# A helical minibinder against a Lottia gigantea Bcl-2 protein

The target was the Bcl-2 homology region 1-3 domain-containing protein from Lottia gigantea.

Target sequence: MTFKVRLKPSDDELSNFVATAGETLEKHYPHVYSDVSRKMATTMSSPEVVKSAITTILEAIFRCDINWGKLLSLLAITSSFALECVLQGHAEYVDNLVECVVYFVSYNINEWLQVQGGWVGILLLIS

Starting binder: MDNLEIFKSILRAFIGFMIFILIDQPEEVRLEFIEKLIKKFLESDDEKETIKIFKKVIKANKDFIENDDGKDPKKHDDKDIKEFFKELLK

All structures and binding effects described here were computed predictions, not measurements.

## Helix 1 and the start of helix 3

The first candidate, R12F+I15A+K62N, was predicted to impair binding. On binder helix 1, F12 kept contact with target V98 but gave up arginine's salt bridge to target D95, while the shorter A15 no longer reached target A82. Either loss could have contributed, and the starting design remained the running best.

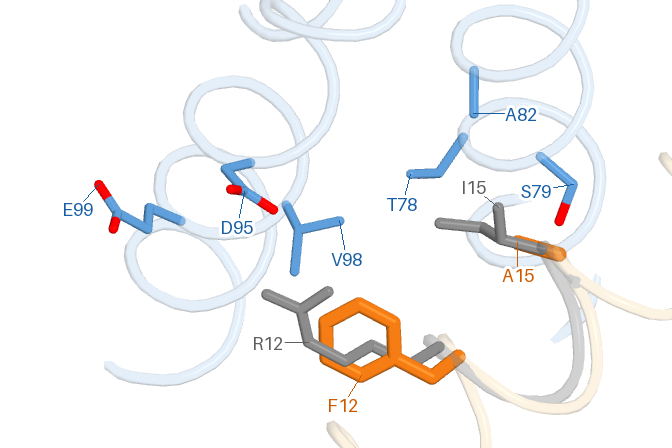
I15A and R12F near target S79, A82, D95 and V98, with old side chains gray, new ones orange and target residues blue. Here and below, any dashes link polar atoms that lie close in one sampled model; the text follows the consensus of the predictions, so the two can differ.

L4I+T50Q was predicted to improve binding and became the running best. I4 stayed against target S106 and N110 but left V105. On helix 3, threonine had only grazed the target, whereas the longer Q50 met its W68 and hydrogen-bonded to its G69 backbone. That reach may have helped, although neither mutation was tested alone.

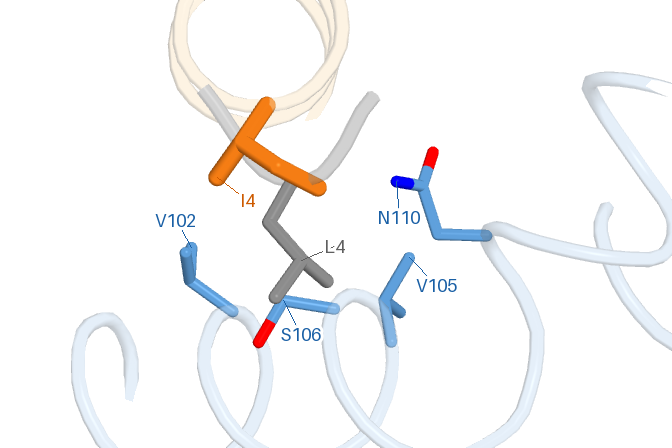
L4I beside target V105, S106 and N110.

## The middle of helix 1

Binding was predicted to suffer greatly with F7I+F14T+I19V. The binder's F7 ring had lain among target L74, L75, V101, V102, V105 and W119; isoleucine reached only the last two. T14 scarcely met target L75, and V19 lost target A82. Smaller side chains probably left this hydrophobic surface underfilled.

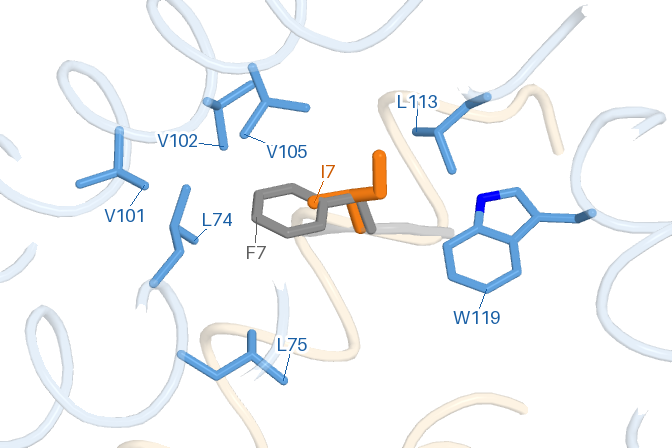
F7I among target L74, L75, V101, V102, V105 and W119.

R12K+F14D+I15V was also predicted to impair binding severely. Lysine kept the positive charge but not the salt bridge to target D95. D14 traded packing on target L75 for a hydrogen bond to S79, and V15 shifted from target A82 toward T78. A carboxylate beside a nonpolar surface may have been costly to desolvate.

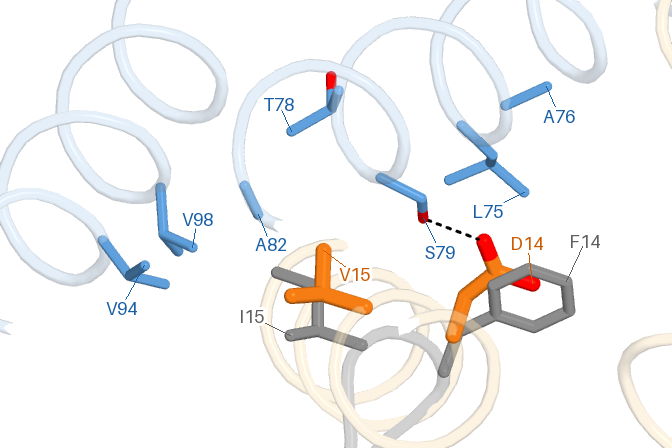
I15V and F14D near target L75, T78, S79 and A82.

## Helices 2 and 3

For F41Y+I53L+K55R, the prediction was impaired binding. Y41, on helix 2, added target S73 and A76 to its L72 contact, and R55 added target L125, while L53 nearly lost target L72. The binder also shifted, making the cause hard to place.

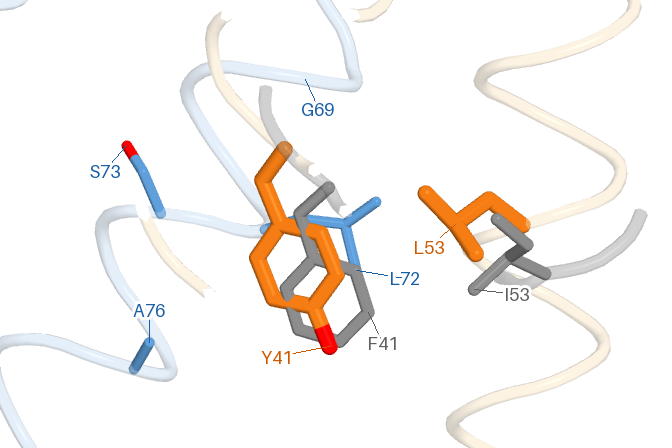
F41Y and I53L near target L72, S73 and A76.

I51K+I58L left predicted binding about the same and was not kept. K51 still lay against target W68, plausibly through its aliphatic stem, and also reached L125. L58 retained target W119 and L123 and added I122.

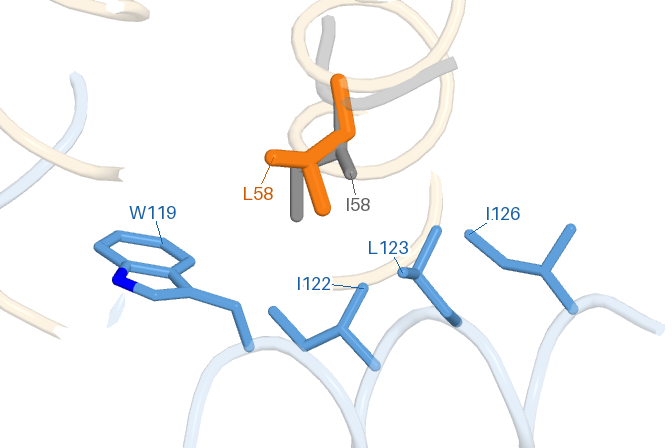
I58L beside target W119, I122 and L123.

L31I+E35K likewise made little predicted difference, so the running best stood. Neither helix 2 position had held a steady contact in that design. I31 still had none, and K35 gained only a contact with target Y33.

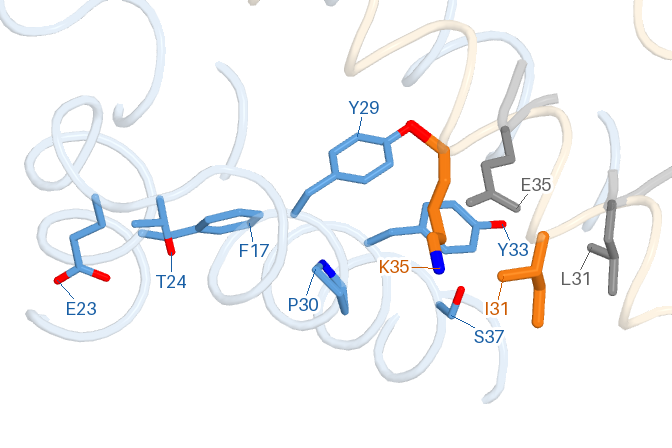
E35K and L31I near target P30 and Y33.

## The aromatic positions and their surroundings

F7M+M18L was predicted to impair binding. L18 touched target S79 as methionine had, but M7, like isoleucine earlier, kept only target V105 and W119. A flexible hydrophobic chain apparently could not replace the broad ring.

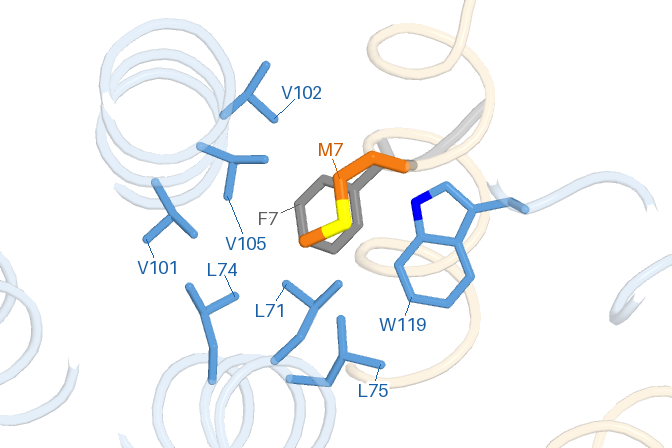
F7M among target L74, L75, V101, V102, V105 and W119.

Predicted binding also declined with F14S+I15V. Both new residues made backbone hydrogen bonds to target S79, and V15 preserved isoleucine's packing partners. S14, however, lost target L75, suggesting that the polar bonds did not repay the missing nonpolar cover.

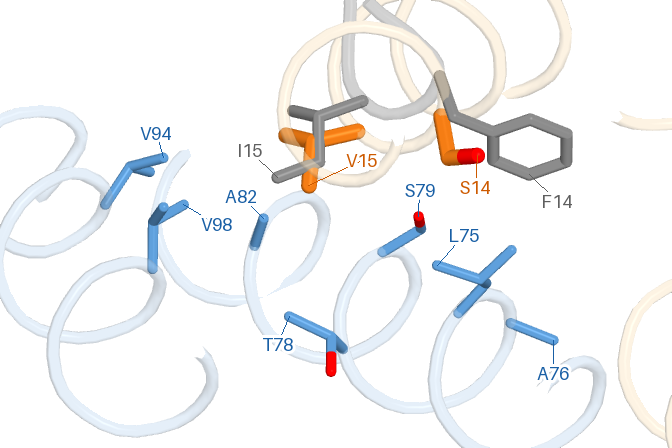
I15V and F14S near target L75, S79 and A82.

With L31N+K55N, predicted binding was essentially unchanged, and neither mutation was retained. The binder settled into a shifted pose, but position 31 still lacked a steady partner and N55 touched target I126 as lysine had.

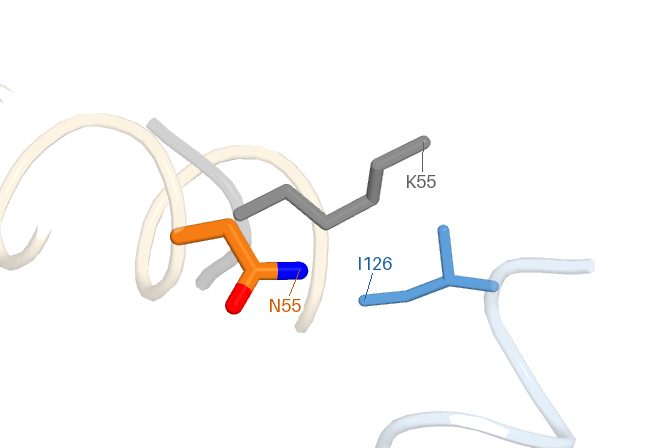
K55N beside target I126, with the old binder laid onto the new pose.

F7E+I51G+F54E was predicted to impair binding drastically. The binder's I51 had rested on target W68, and its F54 on target W68, L71, L72 and W119. With both F7 and F54 turned into acids and the side chain at 51 removed, no reliable arrangement emerged, so new contacts could not be assigned. Charges probably suited these hydrophobic sites poorly.

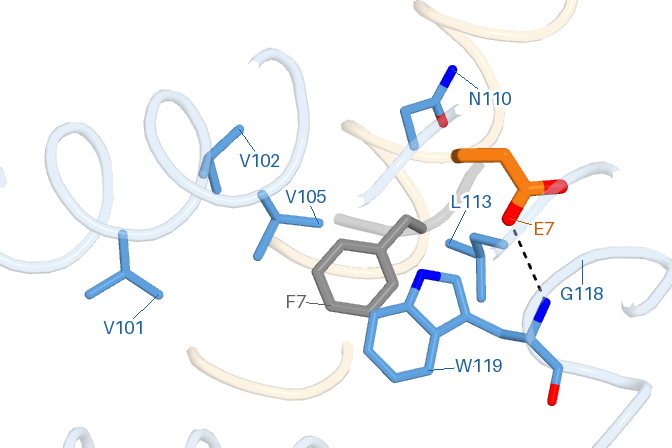
F7E with target V101, V102, V105 and W119.

A large predicted loss of binding followed F14R+E43I. R14 only brushed target L75 and S79, while I43 gave up glutamate's contact with target H28 and hardly reached L25. Arginine's length seemed no substitute for a nonpolar ring.

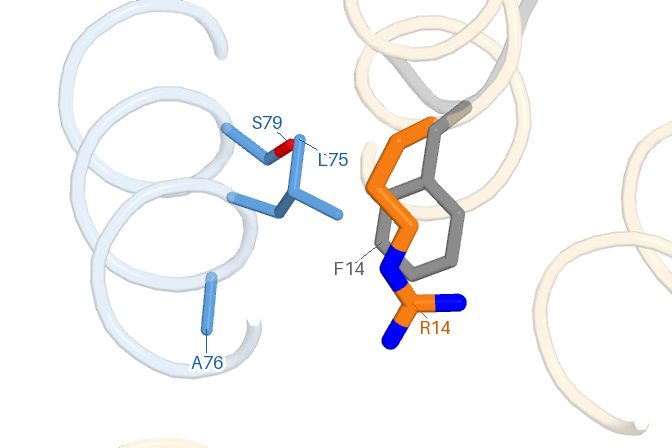
F14R near target L75, A76 and S79.

I6L+K8R+F14Y was predicted to impair binding. L6 added target L123, R8 kept the salt bridge to target E99 but lost V98, and Y14 still lay on target L75. The binder's N3 lost its hold on target W119. These mixed changes did not single out a cause.

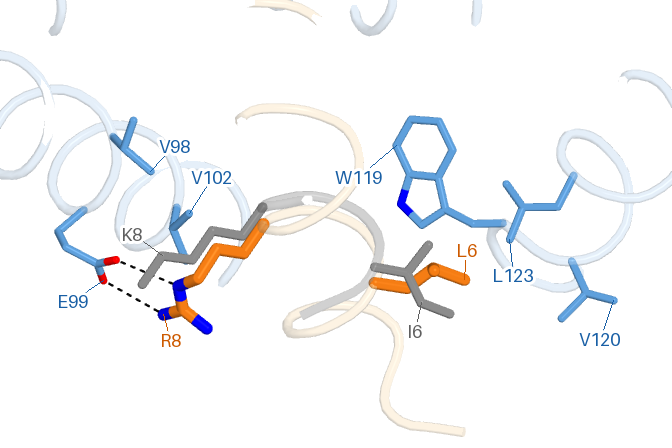
K8R and I6L near target V98, E99, W119 and L123.

L11S+E43R+E47D sharply impaired predicted binding. The binder's L11 had nestled among target L75, T78, V98 and V101, whereas serine only skimmed L75. R43 lost target H28, and D47 settled against target W68. The pose shifted, and the salt bridge from binder K8 to target E99 broke. Vacating the leucine's pocket was the likeliest cause.

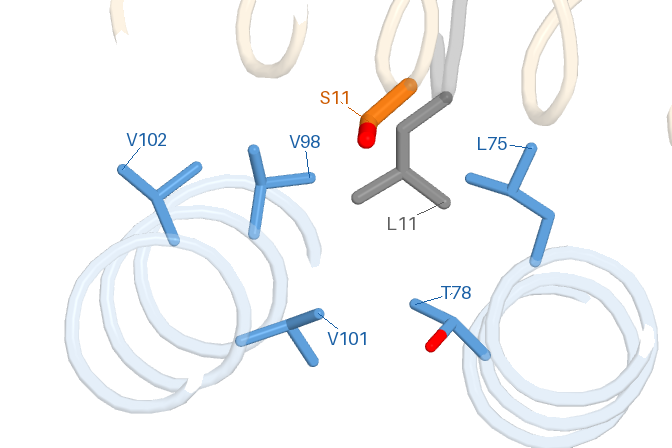
L11S among target L75, T78, V98 and V101.

## The edges of the interface

L31K+I51L+N61L was predicted to improve binding and became the running best. The mutated residues' contacts did not explain this: K31 sat near the like-charged target R38, L51 touched target W68 as before, and L61 had no steady partner. Elsewhere, binder F14 spread onto target A76 and S79, while Q50 left target W68 and G69 for N67. Slightly different seating may have helped.

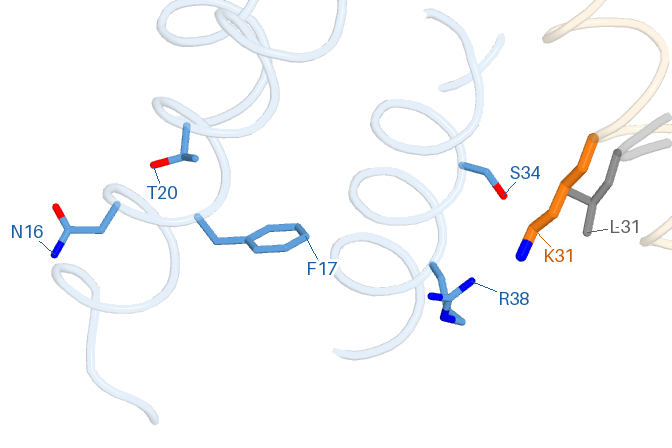
L31K near target S34 and R38.

E35N+K62V had no appreciable predicted effect and was not carried forward. In the running best, E35 touched target P30 and hydrogen-bonded to S34. N35 did neither, suggesting that those contacts mattered little. Position 62 remained at the fringe of the interface.

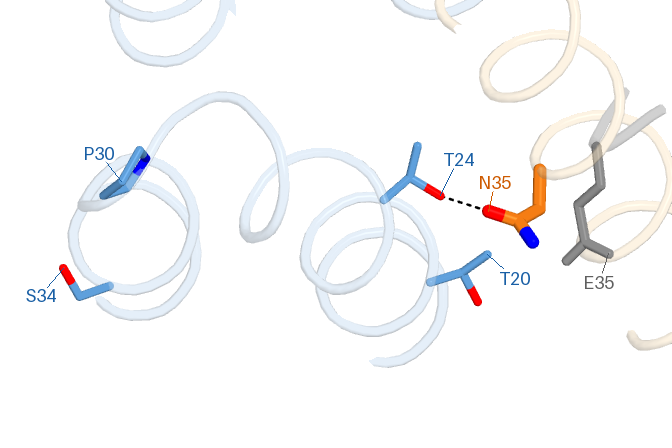
E35N near target P30 and S34.

E35Q+F41I was predicted to impair binding severely. Q35 exchanged target P30 and S34 for F17, while I41 kept target L72 and added G69. Binder F14 lost target A76, and binder I34 lost target Y33. Because other replacements at 35 had been tolerated, the missing ring at 41 was the stronger suspect, though it was not isolated.

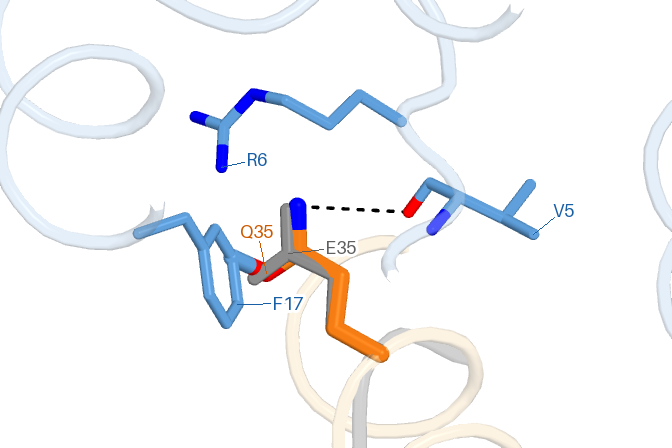
E35Q near target F17, with the old binder laid onto the new pose.

## The interface as a whole

The best design overall carried L4I+L31K+T50Q+I51L+N61L. It was predicted to bind better than the starting binder, with a confidently modelled interface.

Final binder: MDNIEIFKSILRAFIGFMIFILIDQPEEVRKEFIEKLIKKFLESDDEKEQLKIFKKVIKALKDFIENDDGKDPKKHDDKDIKEFFKELLK

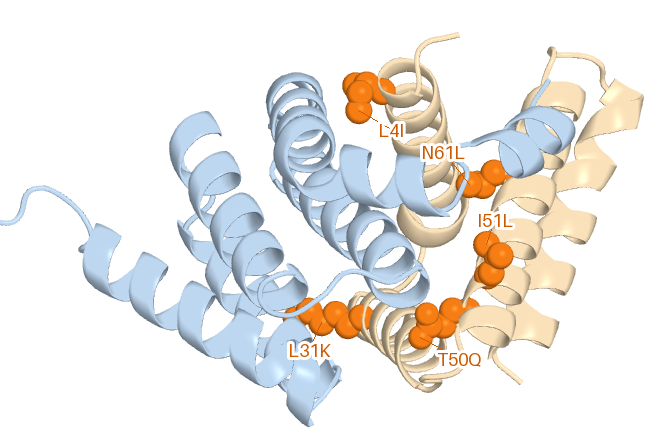
The whole final complex, with the target pale blue, the binder pale orange and side chains differing from the start as orange spheres.

The predictions favored keeping the hydrophobic face of binder helix 1: F7 against target L74, L75, V101, V102, V105 and W119; L11 against target L75, T78, V98 and V101; F14 over target L75; and I15 at target S79 and A82. Alongside it, binder K8 and R12 paired with target E99 and D95. On the other helices, the favored designs kept binder F41 on target L72 and binder F54 among target W68, L71, L72 and W119.

The predictions argued against small, polar or charged side chains at the hydrophobic positions, and even methionine at 7 or tyrosine at 14 or 41 appeared only in poorer candidates. Binder positions 31, 35 and 55 tolerated more varied chemistry. Since every candidate combined mutations, these preferences were inferences from recurring patterns, with the gains coming from peripheral changes that left the hydrophobic anchors in place.